# Designing a nanobody against a bacteriocin immunity protein

A helical glutamine marks this site on the bacteriocin immunity protein from Companilactobacillus: it hydrogen-bonds to the backbone of the starting nanobody in two places. All structures and binding effects described here are computed predictions, not laboratory measurements.

Target: MDNSKQKLLLSLLVEFEKSFSKQINESVINQKIEQLVTDSVQELSNKQYRGSLFDKRVNELIKSVNHAKNDEHLIFNDYSRRLWEQISQISQRTTSFETAYSLIDILNSKNASLRL

Starting nanobody: QVQLQESGGGLVQAGDSLRLSCAASGRIDIFLNRGWFRQAPGKEREFVAGINSISGSTHYADFVKGRFTISRDNVKNTVYLQMNSLKPEDTAVYYCAATVLLGSIPSRSSYAYWGQGTQVTVSS

Predicted starting complex, target first:
Amino acid sequence: MDNSKQKLLLSLLVEFEKSFSKQINESVINQKIEQLVTDSVQELSNKQYRGSLFDKRVNELIKSVNHAKNDEHLIFNDYSRRLWEQISQISQRTTSFETAYSLIDILNSKNASLRL
Amino acid sequence: QVQLQESGGGLVQAGDSLRLSCAASGRIDIFLNRGWFRQAPGKEREFVAGINSISGSTHYADFVKGRFTISRDNVKNTVYLQMNSLKPEDTAVYYCAATVLLGSIPSRSSYAYWGQGTQVTVSS
Repeated sequence: MDNSKQKLLLSLLVEFEKSFSKQINESVINQKIEQLVTDSVQELSNKQYRGSLFDKRVNELIKSVNHAKNDEHLIFNDYSRRLWEQISQISQRTTSFETAYSLIDILNSKNASLRL
Repeated sequence: QVQLQESGGGLVQAGDSLRLSCAASGRIDIFLNRGWFRQAPGKEREFVAGINSISGSTHYADFVKGRFTISRDNVKNTVYLQMNSLKPEDTAVYYCAATVLLGSIPSRSSYAYWGQGTQVTVSS
């Protein structure tokens, strides 16, 4: 993974952590995921997480959050939901960072237009 | 964590030019999509122009009609709106805005960070 992709993903995860933690929701699953995300951001900020080690840890986090979203009634506010979709799209691409970023930007613009 | 500061507003005459600036500070300024919105008295805040911080792609509202140009200075973390051929209809408070979300530059609801606004008044 290139250094620019890792920096972007970490910045988006920090933004997600802040948006998600500001939700007023007392459900057990939301509190559990809030703690998981906080711990994961701290771990991923450590310098030893680079390259494939960083990728693997992010993929594990994405699997856990998506499981909670799909199967355990995890609730996102709208901003957190959009951030999570973007994090997932960037994390799962295997092409160059610039190519994937441009494609995600185009697709998100198209989808927003079509939902008028 | 992110702060936006507009400057460059003022009172001008129809046909004049004005340049607005929006400085950003904070950790997400490298990855932000930046936009300008405006709000005239009694109207909803509306999109004017936007720029993607990574690709440099620009978007303009139809009413701009080539009169305004958005640009950026990544070293200063500053975005500019050059407004030429100003009309009284351009009178509004101009807000700069920012988001880390892609594909949402025209949508007001996708912007999480806003400046306090700068008044532009164009007299006839």

Numbering is sequential along each chain, with no antibody scheme. The glutamine is target Gln86, and its partners are binder Val100 and Leu102 in CDR3, the third binding loop. CDR1 rests on target Leu8 and Val14, while CDR2 meets target Tyr101 and Asp105. Each candidate mutates the binder and is compared with the baseline, the best design so far.

Candidate 1. The predicted verdict on S55D/L102Y is greatly reduced binding. Binder Leu102 packs against target Gln86, Tyr101, Ile104 and Asp105, whereas binder Ser55 has no steady partner. Tyrosine may be too bulky here, or the added charge unwelcome. The candidate cannot be placed confidently on the target, so its new contacts are unknown.

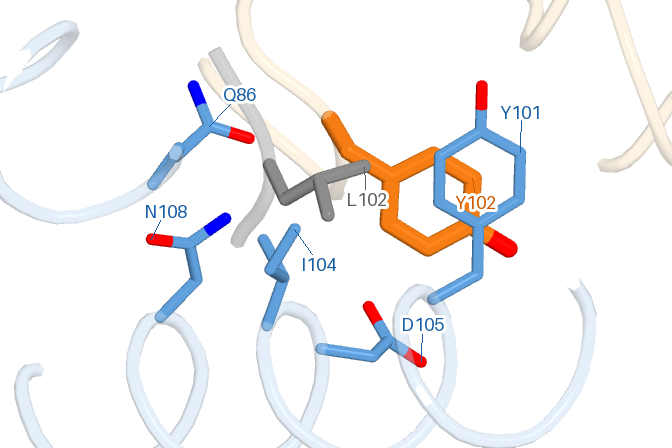
L102Y beside target Gln86, Tyr101, Ile104 and Asp105, with the old side chain gray, the new one orange and target residues blue. In every panel, a dashed line is a polar contact in that particular model; some don't hold up in repeat predictions, and the text doesn't count them.

Candidate 2. L102V/G103A, compared with the baseline, is predicted to reduce affinity. The backbone of binder Gly103 hydrogen-bonds to target Asp105, and alanine allows fewer backbone shapes. Valine, shorter than leucine, also branches closer to the main chain. Together they might distort the loop, though no reliable pose is available to show it.

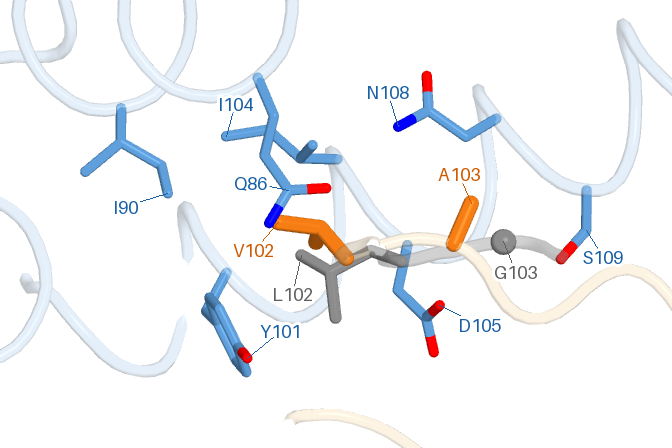
L102V/G103A laid onto the baseline pose, near target Gln86, Tyr101 and Asp105.

Candidate 3. Computed scoring of L101F/L102F places it below the baseline. Binder Leu101 nestles against target Tyr79, Arg82 and Leu83. Both replacements stay hydrophobic, yet the binding geometry becomes uncertain, which suggests that shape matters and that two adjacent rings fit poorly.

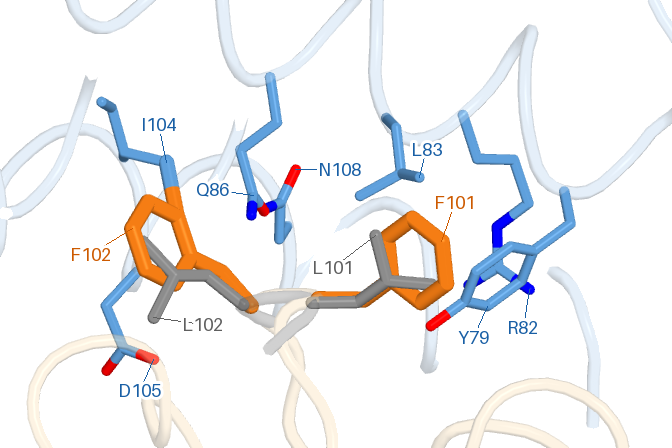
L101F/L102F with target Tyr79, Arg82, Leu83, Gln86 and Ile104.

Candidate 4. In comparison to the baseline, the binder carrying N52S/S104D shows a large predicted loss of affinity. Binder Asn52 hydrogen-bonds to target Asp105, and binder Ser104 grazes target Ser109. No dependable complex emerges. The shorter serine may miss Asp105, or the new aspartate may be repelled by it.

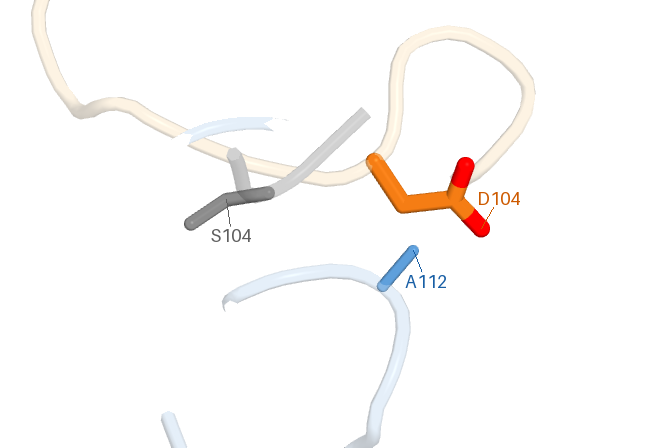
S104D shown with target Ala112.

Candidate 5. The model's output for I28Y/L101E is severely impaired binding. Binder Ile28 only brushes target Glu15, so binder Leu101 has more packing to lose. Glutamate could in principle pair with target Arg82, but stripping water from a charge beside target Tyr79 and Leu83 is probably costly. Neither new side chain can be located reliably.

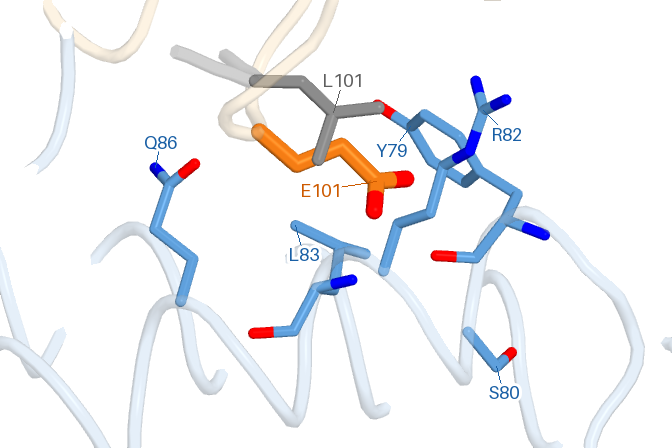
L101E on the baseline pose, beside target Tyr79, Arg82 and Leu83.

Candidate 6. One would expect L101H/S104P to bind much more weakly than the baseline. Histidine puts a polar ring where binder Leu101 makes nonpolar contacts, while proline restricts the backbone at the lightly engaged binder Ser104. Either could unsettle CDR3, and the candidate finds no convincing placement.

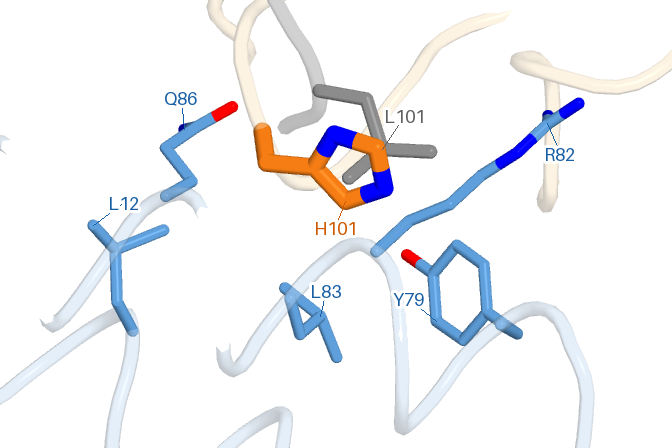
L101H on the baseline pose, among target Leu12, Tyr79, Arg82 and Leu83.

Candidate 7. The computed verdict on N52S/L102S is reduced binding. Both side chains shrink, putting at risk the bond from binder Asn52 to target Asp105 and the packing of binder Leu102 against target Tyr101 and Ile104. With the pose unresolved, the loss cannot be assigned to either serine.

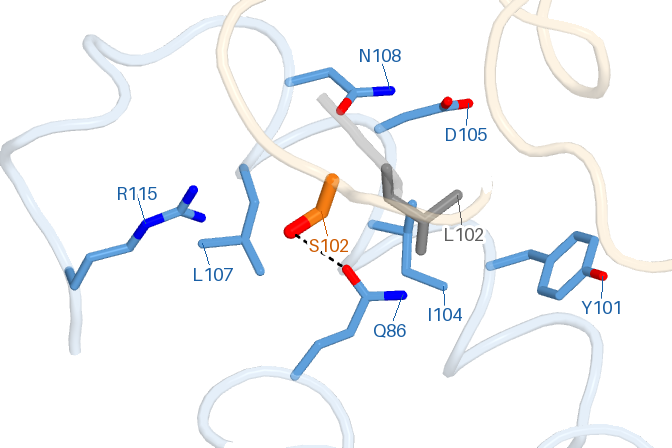
L102S with target Gln86, Tyr101, Ile104 and Asp105.

Candidate 8. I54V/S109Q is predicted to reduce affinity sharply relative to the baseline. Binder Ile54 leans on target Tyr101, and binder Ser109 just reaches target Arg82. Valine removes only one carbon and glutamine lengthens a marginal residue. The old contacts do not readily explain so large a drop, and the new ones are uncertain.

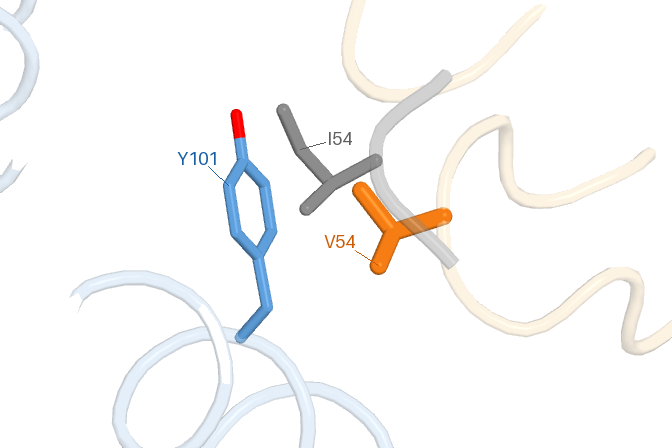
I54V next to target Tyr101.

Candidate 9. Scoring of L102S/G103R puts its predicted binding far below the baseline. Arginine introduces a long, charged side chain where binder Gly103 brings its backbone up to target Asp105. Crowding or lost flexibility may outweigh any attraction to that acid, but there is no trustworthy pose, and the serine's share is unknown.

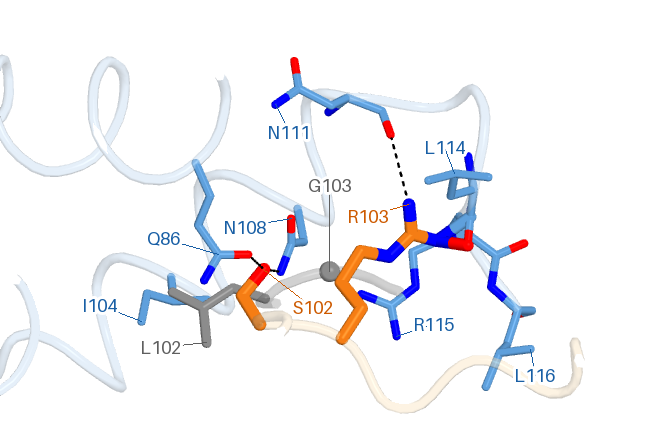
L102S/G103R with target Gln86, Ile104, Asn108 and Arg115.

Candidate 10. Against the baseline, the binder carrying N52H/L101D shows a steep loss of modelled affinity. Histidine alters the binder's hydrogen-bond partner for target Asp105, and aspartate replaces the leucine lying against target Tyr79 and Leu83. The complex is poorly defined, but the result echoes candidate 5 in suggesting that this patch disfavors an acid.

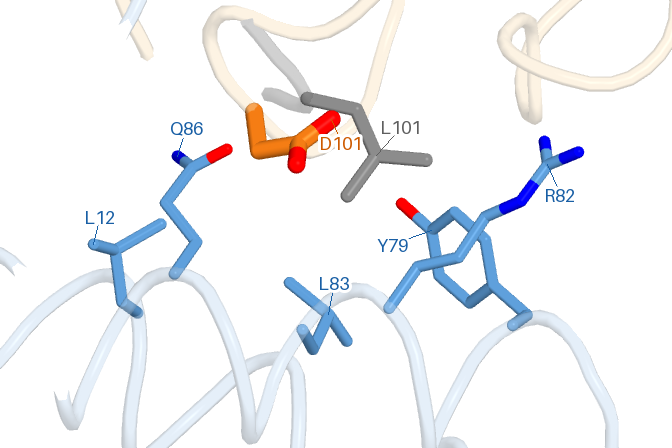
L101D on the baseline pose, near target Tyr79, Arg82 and Leu83.

Candidate 11. The model's output for I54F/T99W is heavily impaired binding. Binder Ile54 packs against target Tyr101, while binder Thr99 skims target Tyr79. Aromatic rings can stack on tyrosines, but only given room and a suitable angle. These may have neither, as no clear binding arrangement appears.

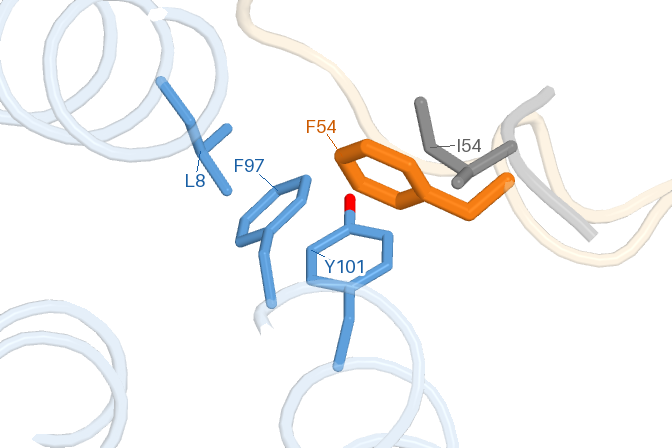
I54F on the baseline pose, with target Leu8, Phe97 and Tyr101.

Candidate 12. One would expect F31L/L101Y to bind far more weakly than the baseline. Binder Phe31 gives up the ring that rests on target Leu8, binder Leu101 gains one, and the placement becomes doubtful. Leucine may simply fit best beside target Tyr79 and Leu83, although a second mutation accompanies each replacement.

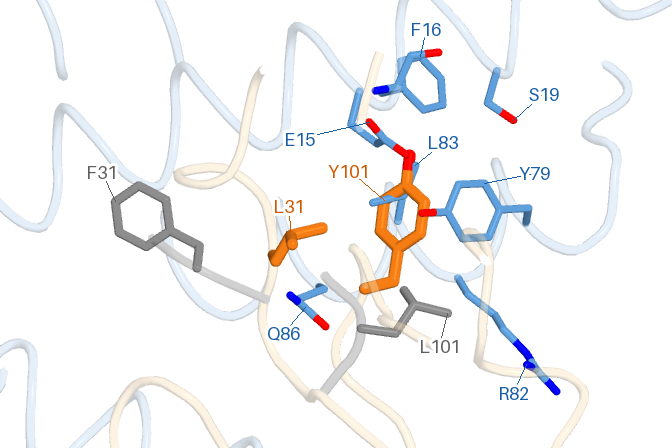
F31L/L101Y on the baseline pose, with target Glu15, Tyr79 and Leu83.

Candidate 13. The predicted verdict on I30F/A112R is greatly improved binding. Binder Ile30 has no steady contact, but Phe30 packs against target Lys7 and Leu8 and hydrogen-bonds through its backbone to target Ser11. Binder Arg112 keeps alanine's packing on target Tyr79 and adds a hydrogen bond to it. The pose shifts, settling binder Ile28 against target Ser11, Val14 and Glu15. In exchange, binder Leu102 stops packing on target Gln86, and binder Gly103 and Ser110 lose their bonds to target Asp105 and Arg82, respectively. A broad ring covering nonpolar surface and a long hydrogen-bond donor plausibly outweigh these losses, though neither can take sole credit. Both mutations enter the baseline.

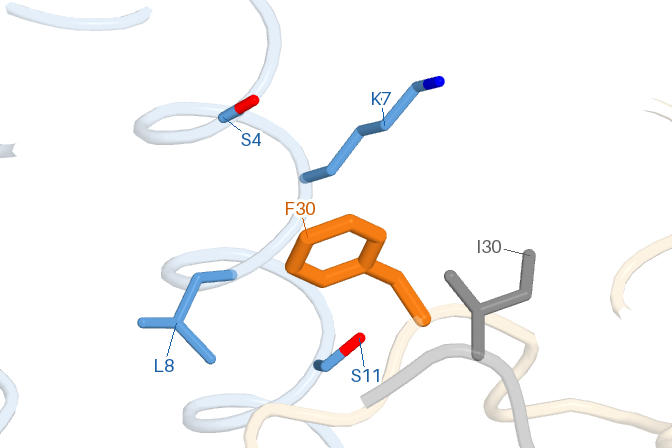
I30F with target Ser4, Lys7, Leu8 and Ser11.

Candidate 14. I54G/R112Q, compared with the new baseline, is predicted to reduce affinity drastically. Binder Ile54 now lies against target Phe97 and Glu98, and glycine removes that side chain altogether. Glutamine shortens and neutralizes binder Arg112 beside target Tyr79. Either loss could explain why no firm pose results.

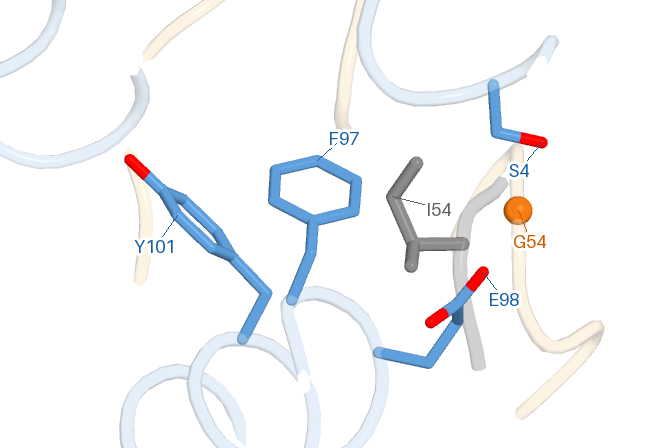
I54G on the baseline pose, near target Phe97, Glu98 and Tyr101.

Candidate 15. Computed scoring of L102S/P106S places it above the baseline. Binder Ser102 gives up leucine's packing on target Tyr101, Ile104 and Asp105, but keeps the backbone bond to target Gln86 and adds a side-chain hydrogen bond to it. Binder Leu101 now packs on that glutamine too. Binder Ser106 only grazes target Ser109, where proline packs, and binder Ile28 and Val100 lose their packing on target Ser11. A closer grip on Gln86 may explain the gain. L102S also appears in candidates 7 and 9, which fare worse, so the accompanying mutation or the shifted pose probably matters. Both serines are carried forward.

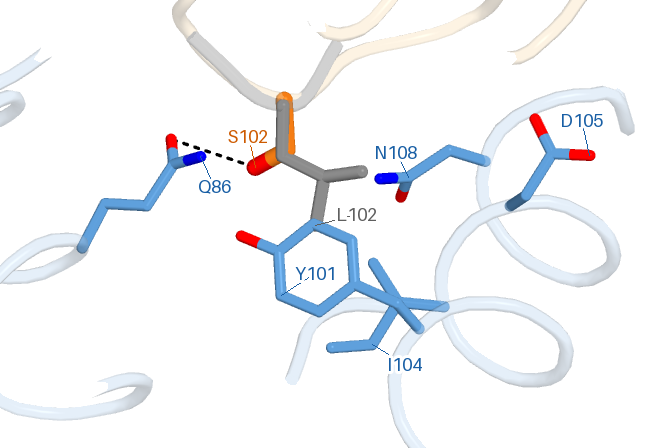
L102S among target Gln86, Tyr101, Ile104 and Asp105.

Candidate 16. In comparison to this baseline, the binder carrying G103H/S104A shows a predicted loss of affinity. Binder Ser104 hydrogen-bonds to the backbone of target Asn108, and alanine, lacking a hydroxyl, only brushes that residue. Binder His103 keeps glycine's glancing contact with Asn108 and adds another with target Arg82. The missing hydrogen bond is a likely cause, and renewed packing of binder Ile28 on target Ser11 does not compensate.

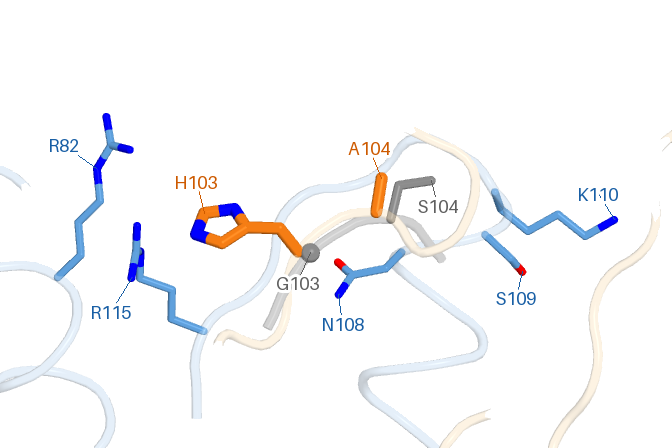
G103H/S104A with target Arg82, Asn108 and Ser109.

Candidate 17. The model's output for R27N/Y113F is strongly impaired binding. Binder Arg27 rests on target Val14 and forms a salt bridge with target Glu17, while binder Tyr113 packs against and hydrogen-bonds to target Glu15. The mutations remove the charge and the hydroxyl that serve these acids. That may account for the drop, though the new geometry is undetermined.

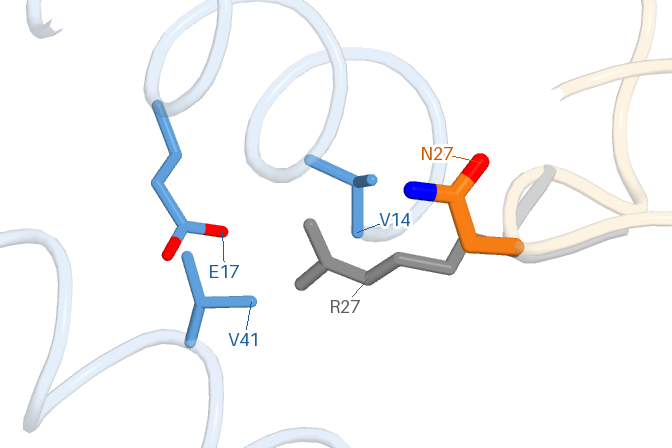
R27N on the baseline pose, with target Val14, Glu17 and Val41.

The best design overall is candidate 15, which carries I30F/L102S/P106S/A112R and is predicted to bind far better than the start, with a confidently modelled interface.

Final nanobody: QVQLQESGGGLVQAGDSLRLSCAASGRIDFFLNRGWFRQAPGKEREFVAGINSISGSTHYADFVKGRFTISRDNVKNTVYLQMNSLKPEDTAVYYCAATVLSGSISSRSSYRYWGQGTQVTVSS

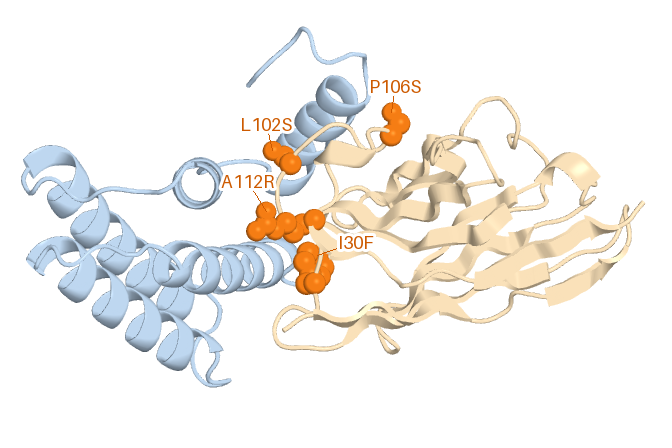
The final complex, with the target pale blue, the binder pale orange and side chains that differ from the start as orange spheres.

At the center of this site, the predictions favor a CDR3 that holds target Gln86 through the backbones of binder Val100 and Ser102, aided in the final pose by the serine hydroxyl. They favor leucine at binder position 101, against target Tyr79, Arg82 and Leu83, and a small hydrogen-bonding side chain at binder position 104 for the backbone of target Asn108.

Around that center, they favor nonpolar packing, with binder Phe30 on target Lys7 and Leu8 and binder Ile54 on target Phe97 and Tyr101. The target's acids are met by positive charges or hydrogen-bond donors: binder Arg27 pairs with Glu17, binder Arg112 and Tyr113 give Glu15 a salt bridge and a hydrogen bond, and binder His59 bonds to Asp105, beside binder Asn52.

The predictions disfavor designs with acids or rings at binder position 101, rings at 102, or replacements for binder Asn52, Ile54 and Gly103. Because every candidate changes two residues, each of these preferences remains an inference.